# Side-chain swaps in a nanobody designed against a PIN-domain protein

The target was a predicted nucleic acid-binding protein from Sporomusaceae that contains a PIN domain.

Target sequence: MRLWTYISTRFSHVALDTACFIYVFEDHPSYAGPVQELLQAINAGKIACTSSVLVFLECLVQPYKLENYSAAITCQRFLHLLNINYKAVDERIAVQAACLRATYNVKPMDAIHLATAIASGAKAFVTNDKELKRVANEIAVVILDDYCDEGHQ

Starting nanobody sequence: QVQLQESGGGLVQAGGSLRLSCTVSGRIRSLSTMGWFRQAAGKGREFVAAMLWAIGKTYHTDSVKGRFTISKDSAKNTMYLQMNSLKPEDTAVYYCAHSSGVIDVRKPEEYDNWGQGTQVTVSS

Backbone model:
């Protein structure tokens, strides 16, 4: 089953993990295509999307490390052209992230992304980190690998 | 380095339709920008339409909005320009162009690679 087929029948608002964007930036052979289809639908207004502003932090580390400022500019421009609500990290989100970390033992960045998704009313969190399934009581966790490789998992 | 080849130009009567193709040799990266420009006799290259390859976000100059549609077939590495309701003022050599980044689509100088062009002539 294609990722978009699964999502479009179940959710009106999703949040994306940074890995989703990285797969597109890197032309990942397995995951770039499915994510592109989802981003096309988001950009067309078929589904709402919220992500943490920390997507910019995480996406820009590699270009800055490589001193590839052209790639950094391209990355920022691409993110800005998506129909995605990038939510700032405020005290409420930080406190929710702390609760998620304490309860589920998730990494700090993952906790912030999840808290942002929950606080914004997203109904699913799209990621490829299978360890994040343990927060499924808080928000639906959609694993990219489960929907992107026909007959392979 | 990509190479671009336009096809599908020709002579058509006013009100008619034509579909241009731009076939790309080489890899089109997800963050690429593809564009269509045109050049009428005695004029500079004019922006017509563009697309962000990964997400299909499109741009059109005002004079072609509602008449021209840009699209792609990723499996064939091909971009298209569907031109409907053609007018004599659409007569020009049409060029496809490519940039390896997300750019100001209206600026020809920001594109890295250009095709050789295909003539579109709209009569009467």
């Amino acid at each position: 089953m294609r990722l978009w087929t699964y999502i479009s029948t179940r959710f009106s608002h999703v949040a994306l993990d940074t890995a989703c964007f990285i797969y597109v930036f890197e032309d990942h052979p397995s995951y770039a295509g499915p994510v592109q289809e989802l981003l096309q639908a988001i950009n067309a207004g078929k589904i709402a999307c919220t992500s943490s502003v920390l997507v910019f932090l995480e996406c820009l580390v590699q270009p800055y490390k490589l001193e590839n400022y052209s790639a950094a500019i391209t990355c920022q421009r691409f993110l800005h052209l998506l129909n995605i609500n990038y939510k700032a990290v405020d005290e409420r989100i930080a406190v929710q992230a702390a609760c998620l970390r304490a309860t589920y033992n998730v990494k700090p960045m993952d906790a912030i992304h999840l808290a942002t998704a929950i606080a914004s009313g997203a109904k699913a969190f799209v990621t490829n980190d299978k360890e994040l399934k343990r927060v499924a009581n808080e928000i639906a966790v959609v694993i990219l690998d489960d929907y992107c490789d026909e007959g392979h998992q | 380095q990509v190479q671009l080849q336009e096809s599908g130009g020709g002579l058509v009567q006013a009100g008619g339709s034509l579909r241009l193709s731009c076939t790309v040799s080489g890899r089109i990266r997800s963050l690429s920008t593809m564009g269509w420009f045109r050049q009428a006799a005695g004029k500079g290259r004019e922006f017509v339409a563009a697309m962000l390859w990964a997400i299909g976000k499109t741009y059109h100059t005002d004079s072609v909005k509602g008449r021209f549609t840009i699209s792609k077939d990723s499996a064939k590495n091909t971009m298209y320009l569907q031109m409907n309701s053609l007018k004599p003022e659409d007569t020009a050599v049409y060029y496809c162009a490519h940039s390896s980044g997300v750019i100001d689509v209206r600026k020809p100088e920001e594109y890295d690679n250009w095709g050789q062009g295909t003539q579109v002539t709209v009569s009467s």

All structures and effects of sequence changes were inferred from computational predictions rather than measured.

## 1. Positions 27 and 102

The first candidate carried isoleucine in place of the nanobody's Arg27 and glycine in place of its Val102. Arg27 had formed a salt bridge with target Asp27, while Val102 had rested against target Thr74, Arg77 and Phe78.

Predicted affinity was lower than for the starting design, and both swaps were dropped. The complex could not be modelled reliably, but losing either the charge pair or the valine's packing could account for the decline.

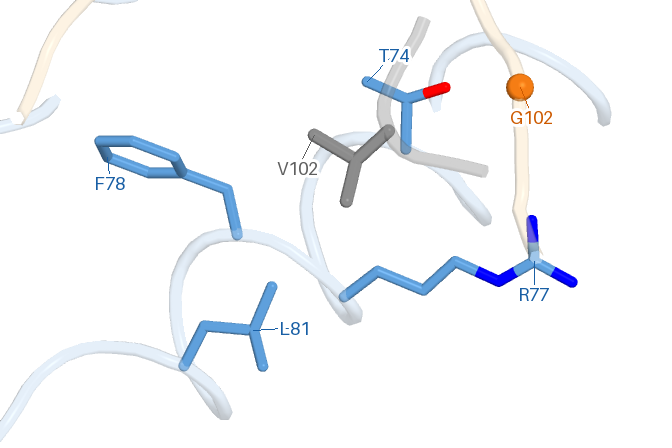
Glycine in place of Val102, overlaid on the earlier pose near target Thr74, Arg77 and Phe78, with the old residue gray, the new one orange and the target blue. In every panel, a dashed line is a polar contact in that particular model; only those that persist from model to model count as bonds in the text.

## 2. Positions 31, 101 and 103

This candidate had valine in place of Leu31, asparagine in place of Gly101 and glutamine in place of Ile103. Leu31, in CDR1, had contacted target Phe25, Thr74 and Phe78; the two CDR3 residues had grazed target Thr74 and Arg77, respectively.

Relative to the start, the predicted effect was negative. No dependable pose emerged, although valine may have been too short to reach the aromatic rings.

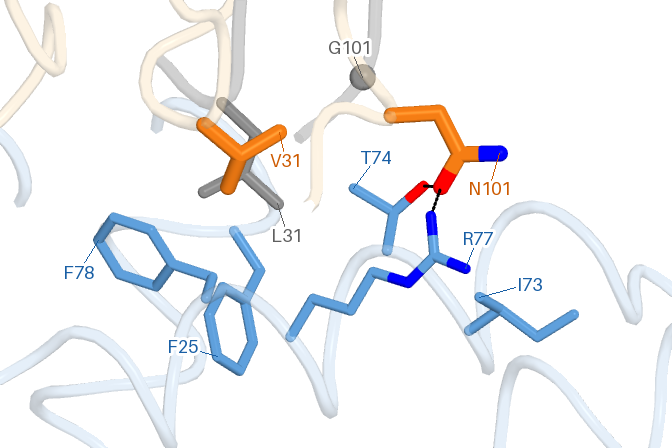
Valine in place of Leu31 and asparagine in place of Gly101, near target Phe25, Thr74 and Phe78.

## 3. Positions 31, 55 and 59

The starting design received arginine in place of Leu31, leucine in place of Ile55 and phenylalanine in place of Tyr59. Leu31 had faced target Phe25, Thr74 and Phe78. In CDR2, Ile55 had met target Leu39, Phe78 and Leu82, and Tyr59 had brushed target Leu81.

Predicted affinity came out lower, and the binding geometry was uncertain. Placing a charged arginine against nonpolar rings was a plausible cause, though it was not tested alone.

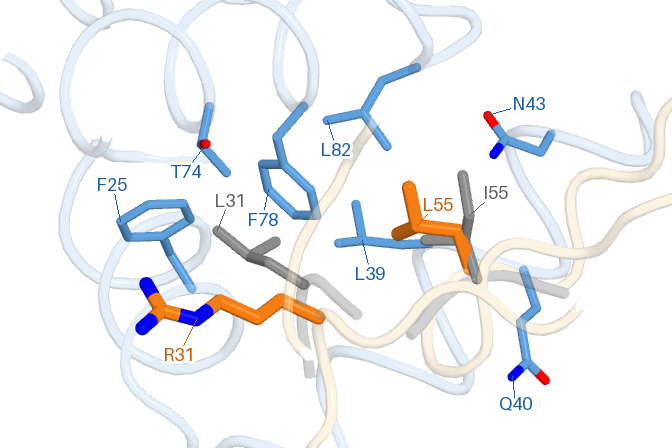
Leucine in place of Ile55 and arginine in place of Leu31, with target Phe25, Leu39, Phe78 and Leu82.

## 4. Positions 27 and 55

Methionine in place of Arg27 was combined with arginine in place of Ile55. Arg27 had paired with target Asp27, and Ile55 had lain on target Leu39, Phe78 and Leu82.

The pair had a negative predicted effect compared with the start. Its contacts could not be assigned, but it removed a complementary charge and probably added one to a hydrophobic site.

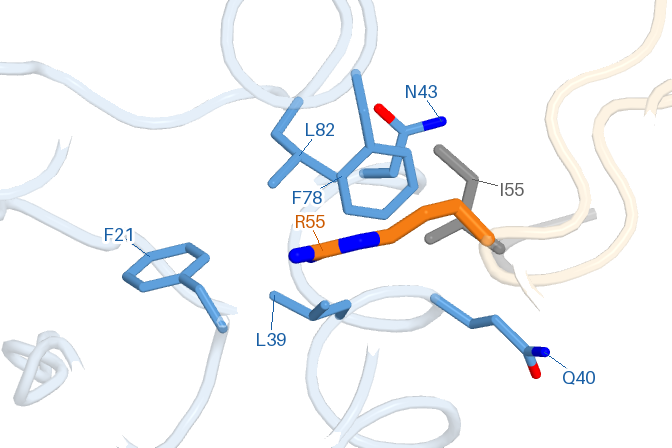
Arginine in place of Ile55, overlaid on the earlier pose beside target Leu39, Phe78 and Leu82.

## 5. Position 55

The only swap was serine in place of Ile55, the residue that had covered target Leu39, Phe78 and Leu82.

Predicted affinity was lower, so the starting sequence remained the best design so far. Although the pose was unresolved, this isolated swap suggested that a small polar side chain could not replace isoleucine's nonpolar bulk.

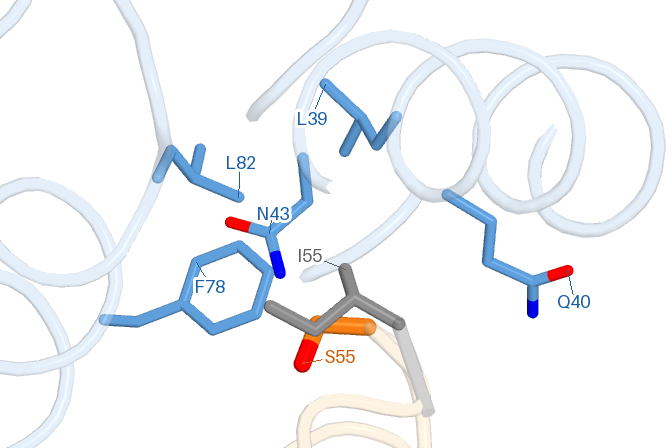
Serine in place of Ile55, overlaid on the earlier pose near target Leu39, Phe78 and Leu82.

## 6. Positions 31 and 102

This candidate had methionine in place of Leu31 and isoleucine in place of Val102. Both original residues had touched target Thr74 and Phe78, with Leu31 also reaching target Phe25 and Val102 target Arg77.

Predicted affinity was higher, and both swaps were carried forward. Met31 kept the leucine's contacts and added target Val24. Ile102 stayed against target Thr74 and Arg77, retaining a backbone hydrogen bond to the latter, but left Phe78. Longer or larger nonpolar side chains may have fitted this surface better, though their separate contributions were unknown.

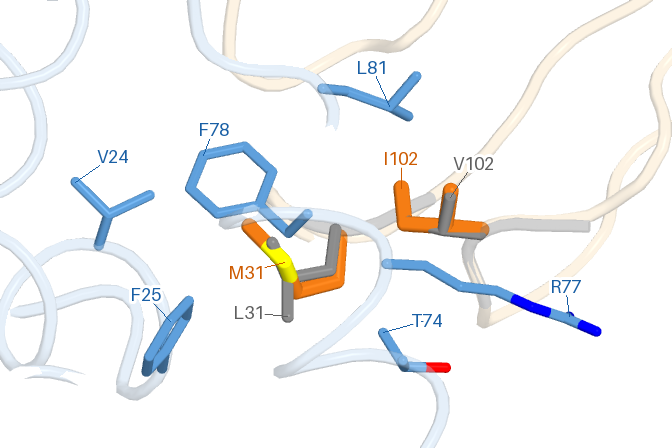
Methionine in place of Leu31 and isoleucine in place of Val102, with target Val24, Phe25, Thr74, Arg77 and Phe78.

## 7. Positions 59 and 103

Leucine was introduced in place of both Tyr59 and Ile103, which had made only glancing contact with target Leu81 and Arg77, respectively.

Against candidate 6, the predicted effect was negative. The nanobody could not be placed reliably, and the sparse original contacts did not explain the loss.

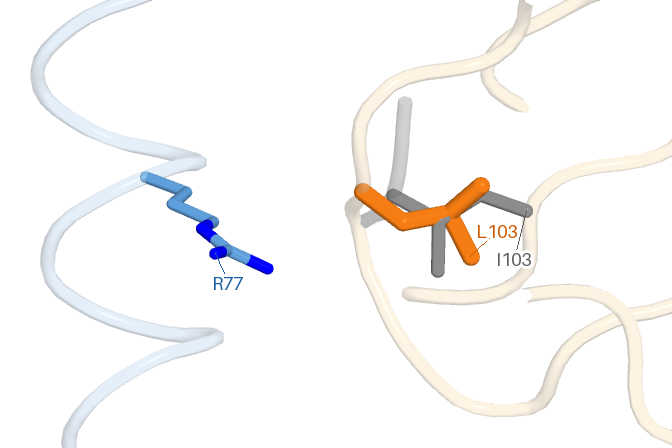
Leucine in place of Ile103, beside target Arg77.

## 8. Positions 30 and 55

The swaps were histidine in place of Ser30 and phenylalanine in place of Ile55. Ser30 had sat against target Val24 and hydrogen-bonded to target Asp27 and Gln36; Ile55 had contacted target Phe78 and Leu82.

Predicted affinity was lower than for candidate 6, which was retained. The pose was uncertain, but either ring might have crowded its site, and histidine might have disrupted the serine's hydrogen bonds.

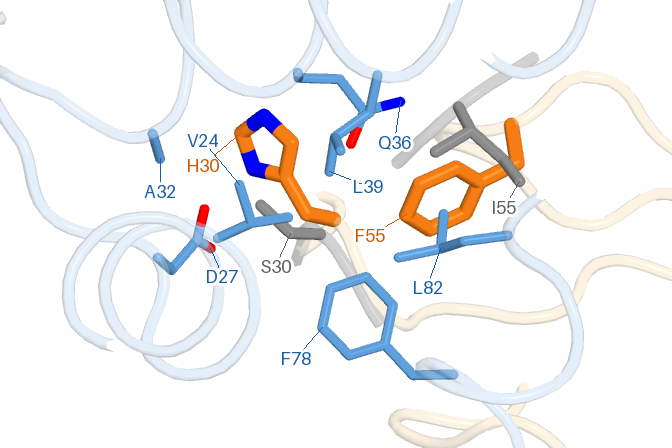
Histidine in place of Ser30 and phenylalanine in place of Ile55, with target Asp27, Gln36, Phe78 and Leu82.

## 9. Position 52

This candidate carried isoleucine in place of Leu52, a CDR2 residue that had only skimmed target Leu81.

The predicted effect was positive, making this the best design so far. Ile52 and the nanobody's Lys57 both settled against target Leu81. Its Ile102 regained target Phe78 and formed a backbone hydrogen bond to target Thr74. Branching closer to the backbone may have adjusted how the neighbouring loops sat.

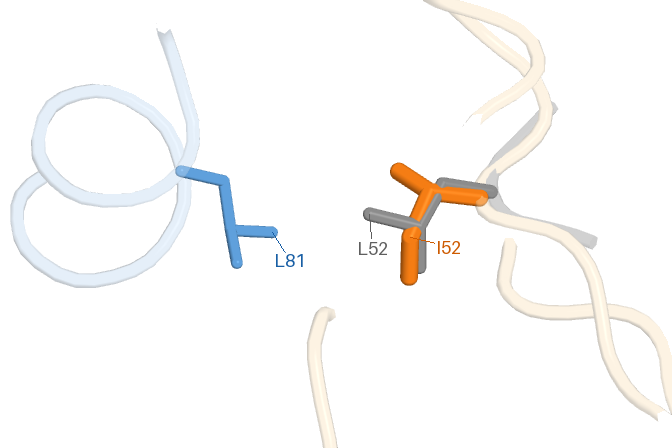
Isoleucine in place of Leu52, beside target Leu81.

## 10. Positions 31 and 102

Leucine in place of Met31 and valine in place of Ile102 restored two starting residues. Met31 had touched target Phe25, Thr74 and Phe78, and Ile102 target Thr74, Arg77 and Phe78.

The reversion gave lower predicted affinity than candidate 9 and was discarded. Packing partners at both positions were unchanged, and the nanobody's Ala54 gained target Gln36, but the backbone hydrogen bond to target Thr74 disappeared. As in candidate 6, the methionine and isoleucine pair appeared to fit better.

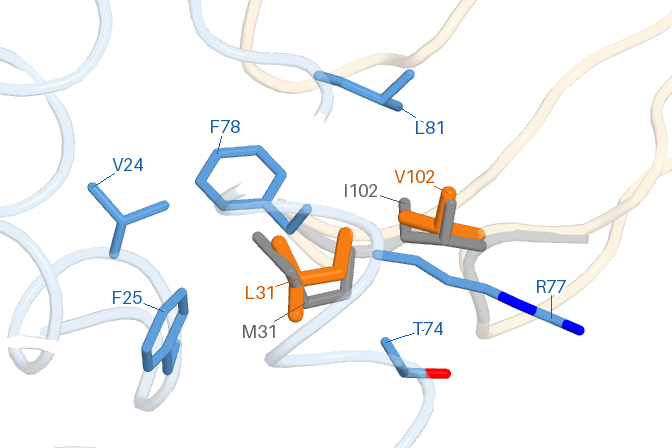
Valine in place of Ile102 and leucine in place of Met31, with target Phe25, Thr74, Arg77 and Phe78.

## 11. Positions 30, 52 and 102

Aspartate in place of Ser30 accompanied arginine in place of both Ile52 and Ile102. Ser30 had hydrogen-bonded to target Asp27 and Gln36, Ile52 had met target Leu81, and Ile102 had engaged target Thr74, Arg77 and Phe78.

Predicted affinity was far lower than for candidate 9, with no trustworthy pose. Repulsion may have contributed, since aspartate would lie near target Asp27 and arginine near target Arg77. Nonpolar packing was probably lost too.

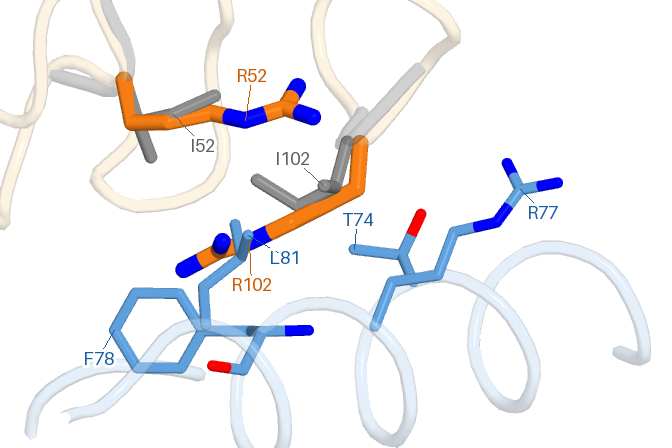
Arginine in place of Ile102 and Ile52, overlaid on the earlier pose near target Thr74, Arg77, Phe78 and Leu81.

## 12. Positions 56, 101 and 106

This candidate had asparagine in place of Gly56, serine in place of Gly101 and tyrosine in place of Arg106. The glycines had lightly touched target Gln40 and Thr74, respectively, whereas Arg106 had lacked a consistent partner.

Predicted affinity was higher than for candidate 9, and all three swaps were kept. Asn56 lay against target Gln40, Ser101 remained marginal, and Tyr106 made no lasting contact. Elsewhere, nanobody Met31 reached target Val24, Ala54 exchanged target Phe78 for Gln36, and the Ile55 backbone hydrogen-bonded to target Asn43, while Ile52 and Lys57 loosened from target Leu81. Closer engagement of the target's polar helix residues may have helped, but no single swap could be credited.

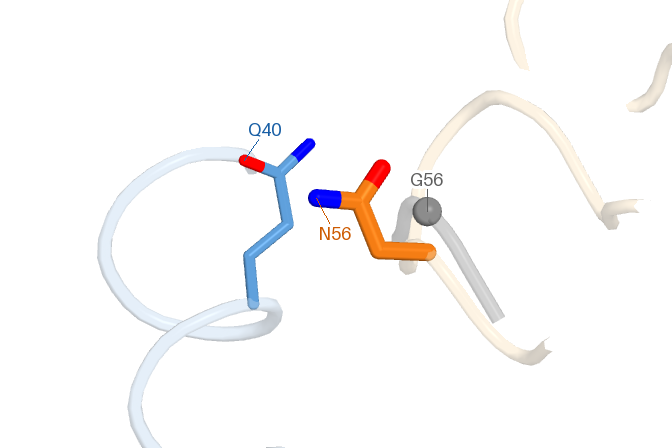
Asparagine in place of Gly56, beside target Gln40.

## 13. Positions 104 and 108

Glutamate was introduced in place of both Asp104 and Pro108, CDR3 residues with no persistent target contact.

The predicted effect relative to candidate 12 was positive, and both swaps were retained. Neither glutamate engaged the target steadily. Nanobody Arg27 formed a salt bridge with target Asp27, Lys57 met target Leu81, and Ile103 met target Arg77. Meanwhile, Met31 left target Val24, and the backbones of Ser30 and Ile102 lost hydrogen bonds to target Asp27 and Arg77, respectively. The benefit was presumably indirect, as the contacts gave no clear explanation.

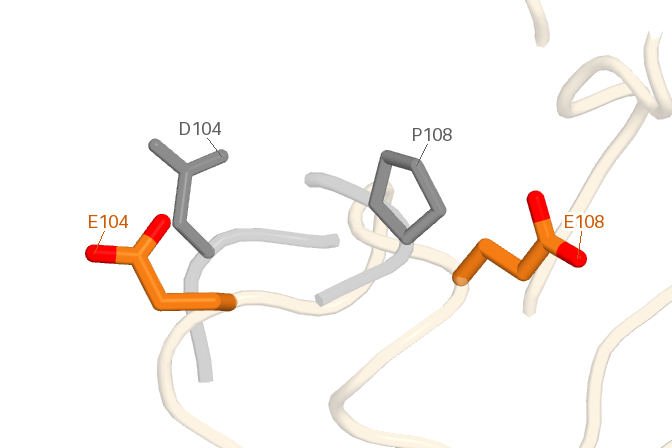
Glutamate in place of Asp104 and Pro108, with no target residue near enough to show.

## 14. Positions 30, 31 and 52

The swaps were arginine in place of Ser30, glutamate in place of Met31 and valine in place of Ile52. Ser30 had hydrogen-bonded to target Asp27, Gln36 and the Val24 backbone. Met31 had contacted target Phe25, Thr74 and Phe78, and Ile52 had grazed target Leu81.

Compared with candidate 13, the predicted effect was strongly negative. No reliable arrangement was found; arginine may have been too large for the serine's site, and glutamate poorly suited to the aromatic patch.

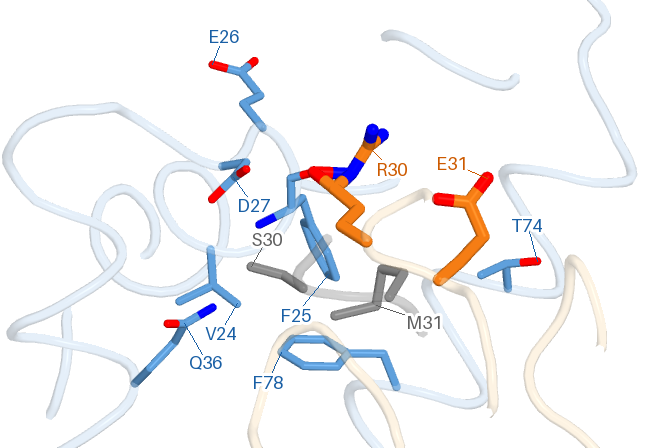
Arginine in place of Ser30 and glutamate in place of Met31, with target Val24, Phe25, Asp27 and Phe78.

## 15. Positions 30 and 59

This candidate had glycine in place of Ser30 and lysine in place of Tyr59. Ser30 had hydrogen-bonded to target Val24, Asp27 and Gln36, while Tyr59 had brushed target Arg77 and Leu81.

Predicted affinity was much lower than for candidate 13. Gly30 only skimmed target Gln36, and Lys59 found no stable partner. Nanobody Met31, Ile55 and Ile103 also lost their links to target Thr74, Asn43 and Arg77, respectively. Removing the serine hydroxyl probably loosened the interface, although lysine may have contributed.

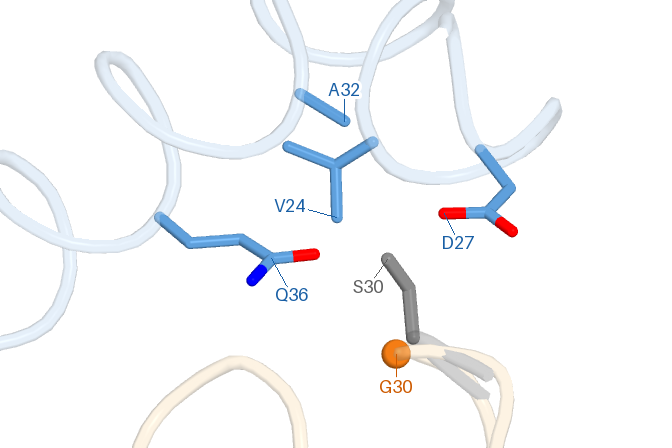
Glycine in place of Ser30, near target Val24, Asp27 and Gln36.

## Final design and what the predictions favored

Candidate 13 was the best overall, with a confidently modelled interface and far higher predicted affinity than the start. It had acquired Met31, Ile52, Asn56, Ser101, Ile102, Glu104, Tyr106 and Glu108.

Final sequence: QVQLQESGGGLVQAGGSLRLSCTVSGRIRSMSTMGWFRQAAGKGREFVAAMIWAINKTYHTDSVKGRFTISKDSAKNTMYLQMNSLKPEDTAVYYCAHSSSIIEVYKEEEYDNWGQGTQVTVSS

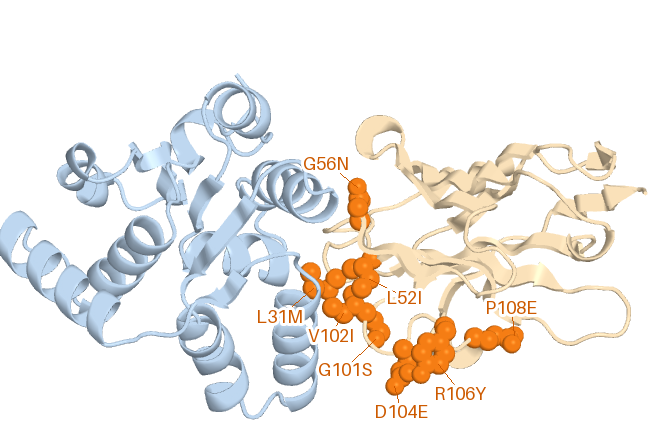
The final complex, with the target pale blue, the nanobody pale orange and side chains that differ from the start as orange spheres.

The predictions favored a nonpolar core around target Phe78: binder Met31 toward target Phe25, Ile55 toward target Leu39, Leu81 and Leu82, and Ile102 along target Thr74 and Arg77. Isoleucine was also preferred to leucine at binder position 52. Around this core, they favored complementary polar groups: a small hydrogen-bonding serine at position 30, arginines at 27 and 29 facing target Asp27, and possibly asparagine at 56 beside target Gln40.

The clearest thing to avoid was a small polar residue at binder position 55. Combined swaps also argued, less directly, against charges at 31, 55 or 102, against shrinking 31 or 102, and against replacing Ser30 or Arg27.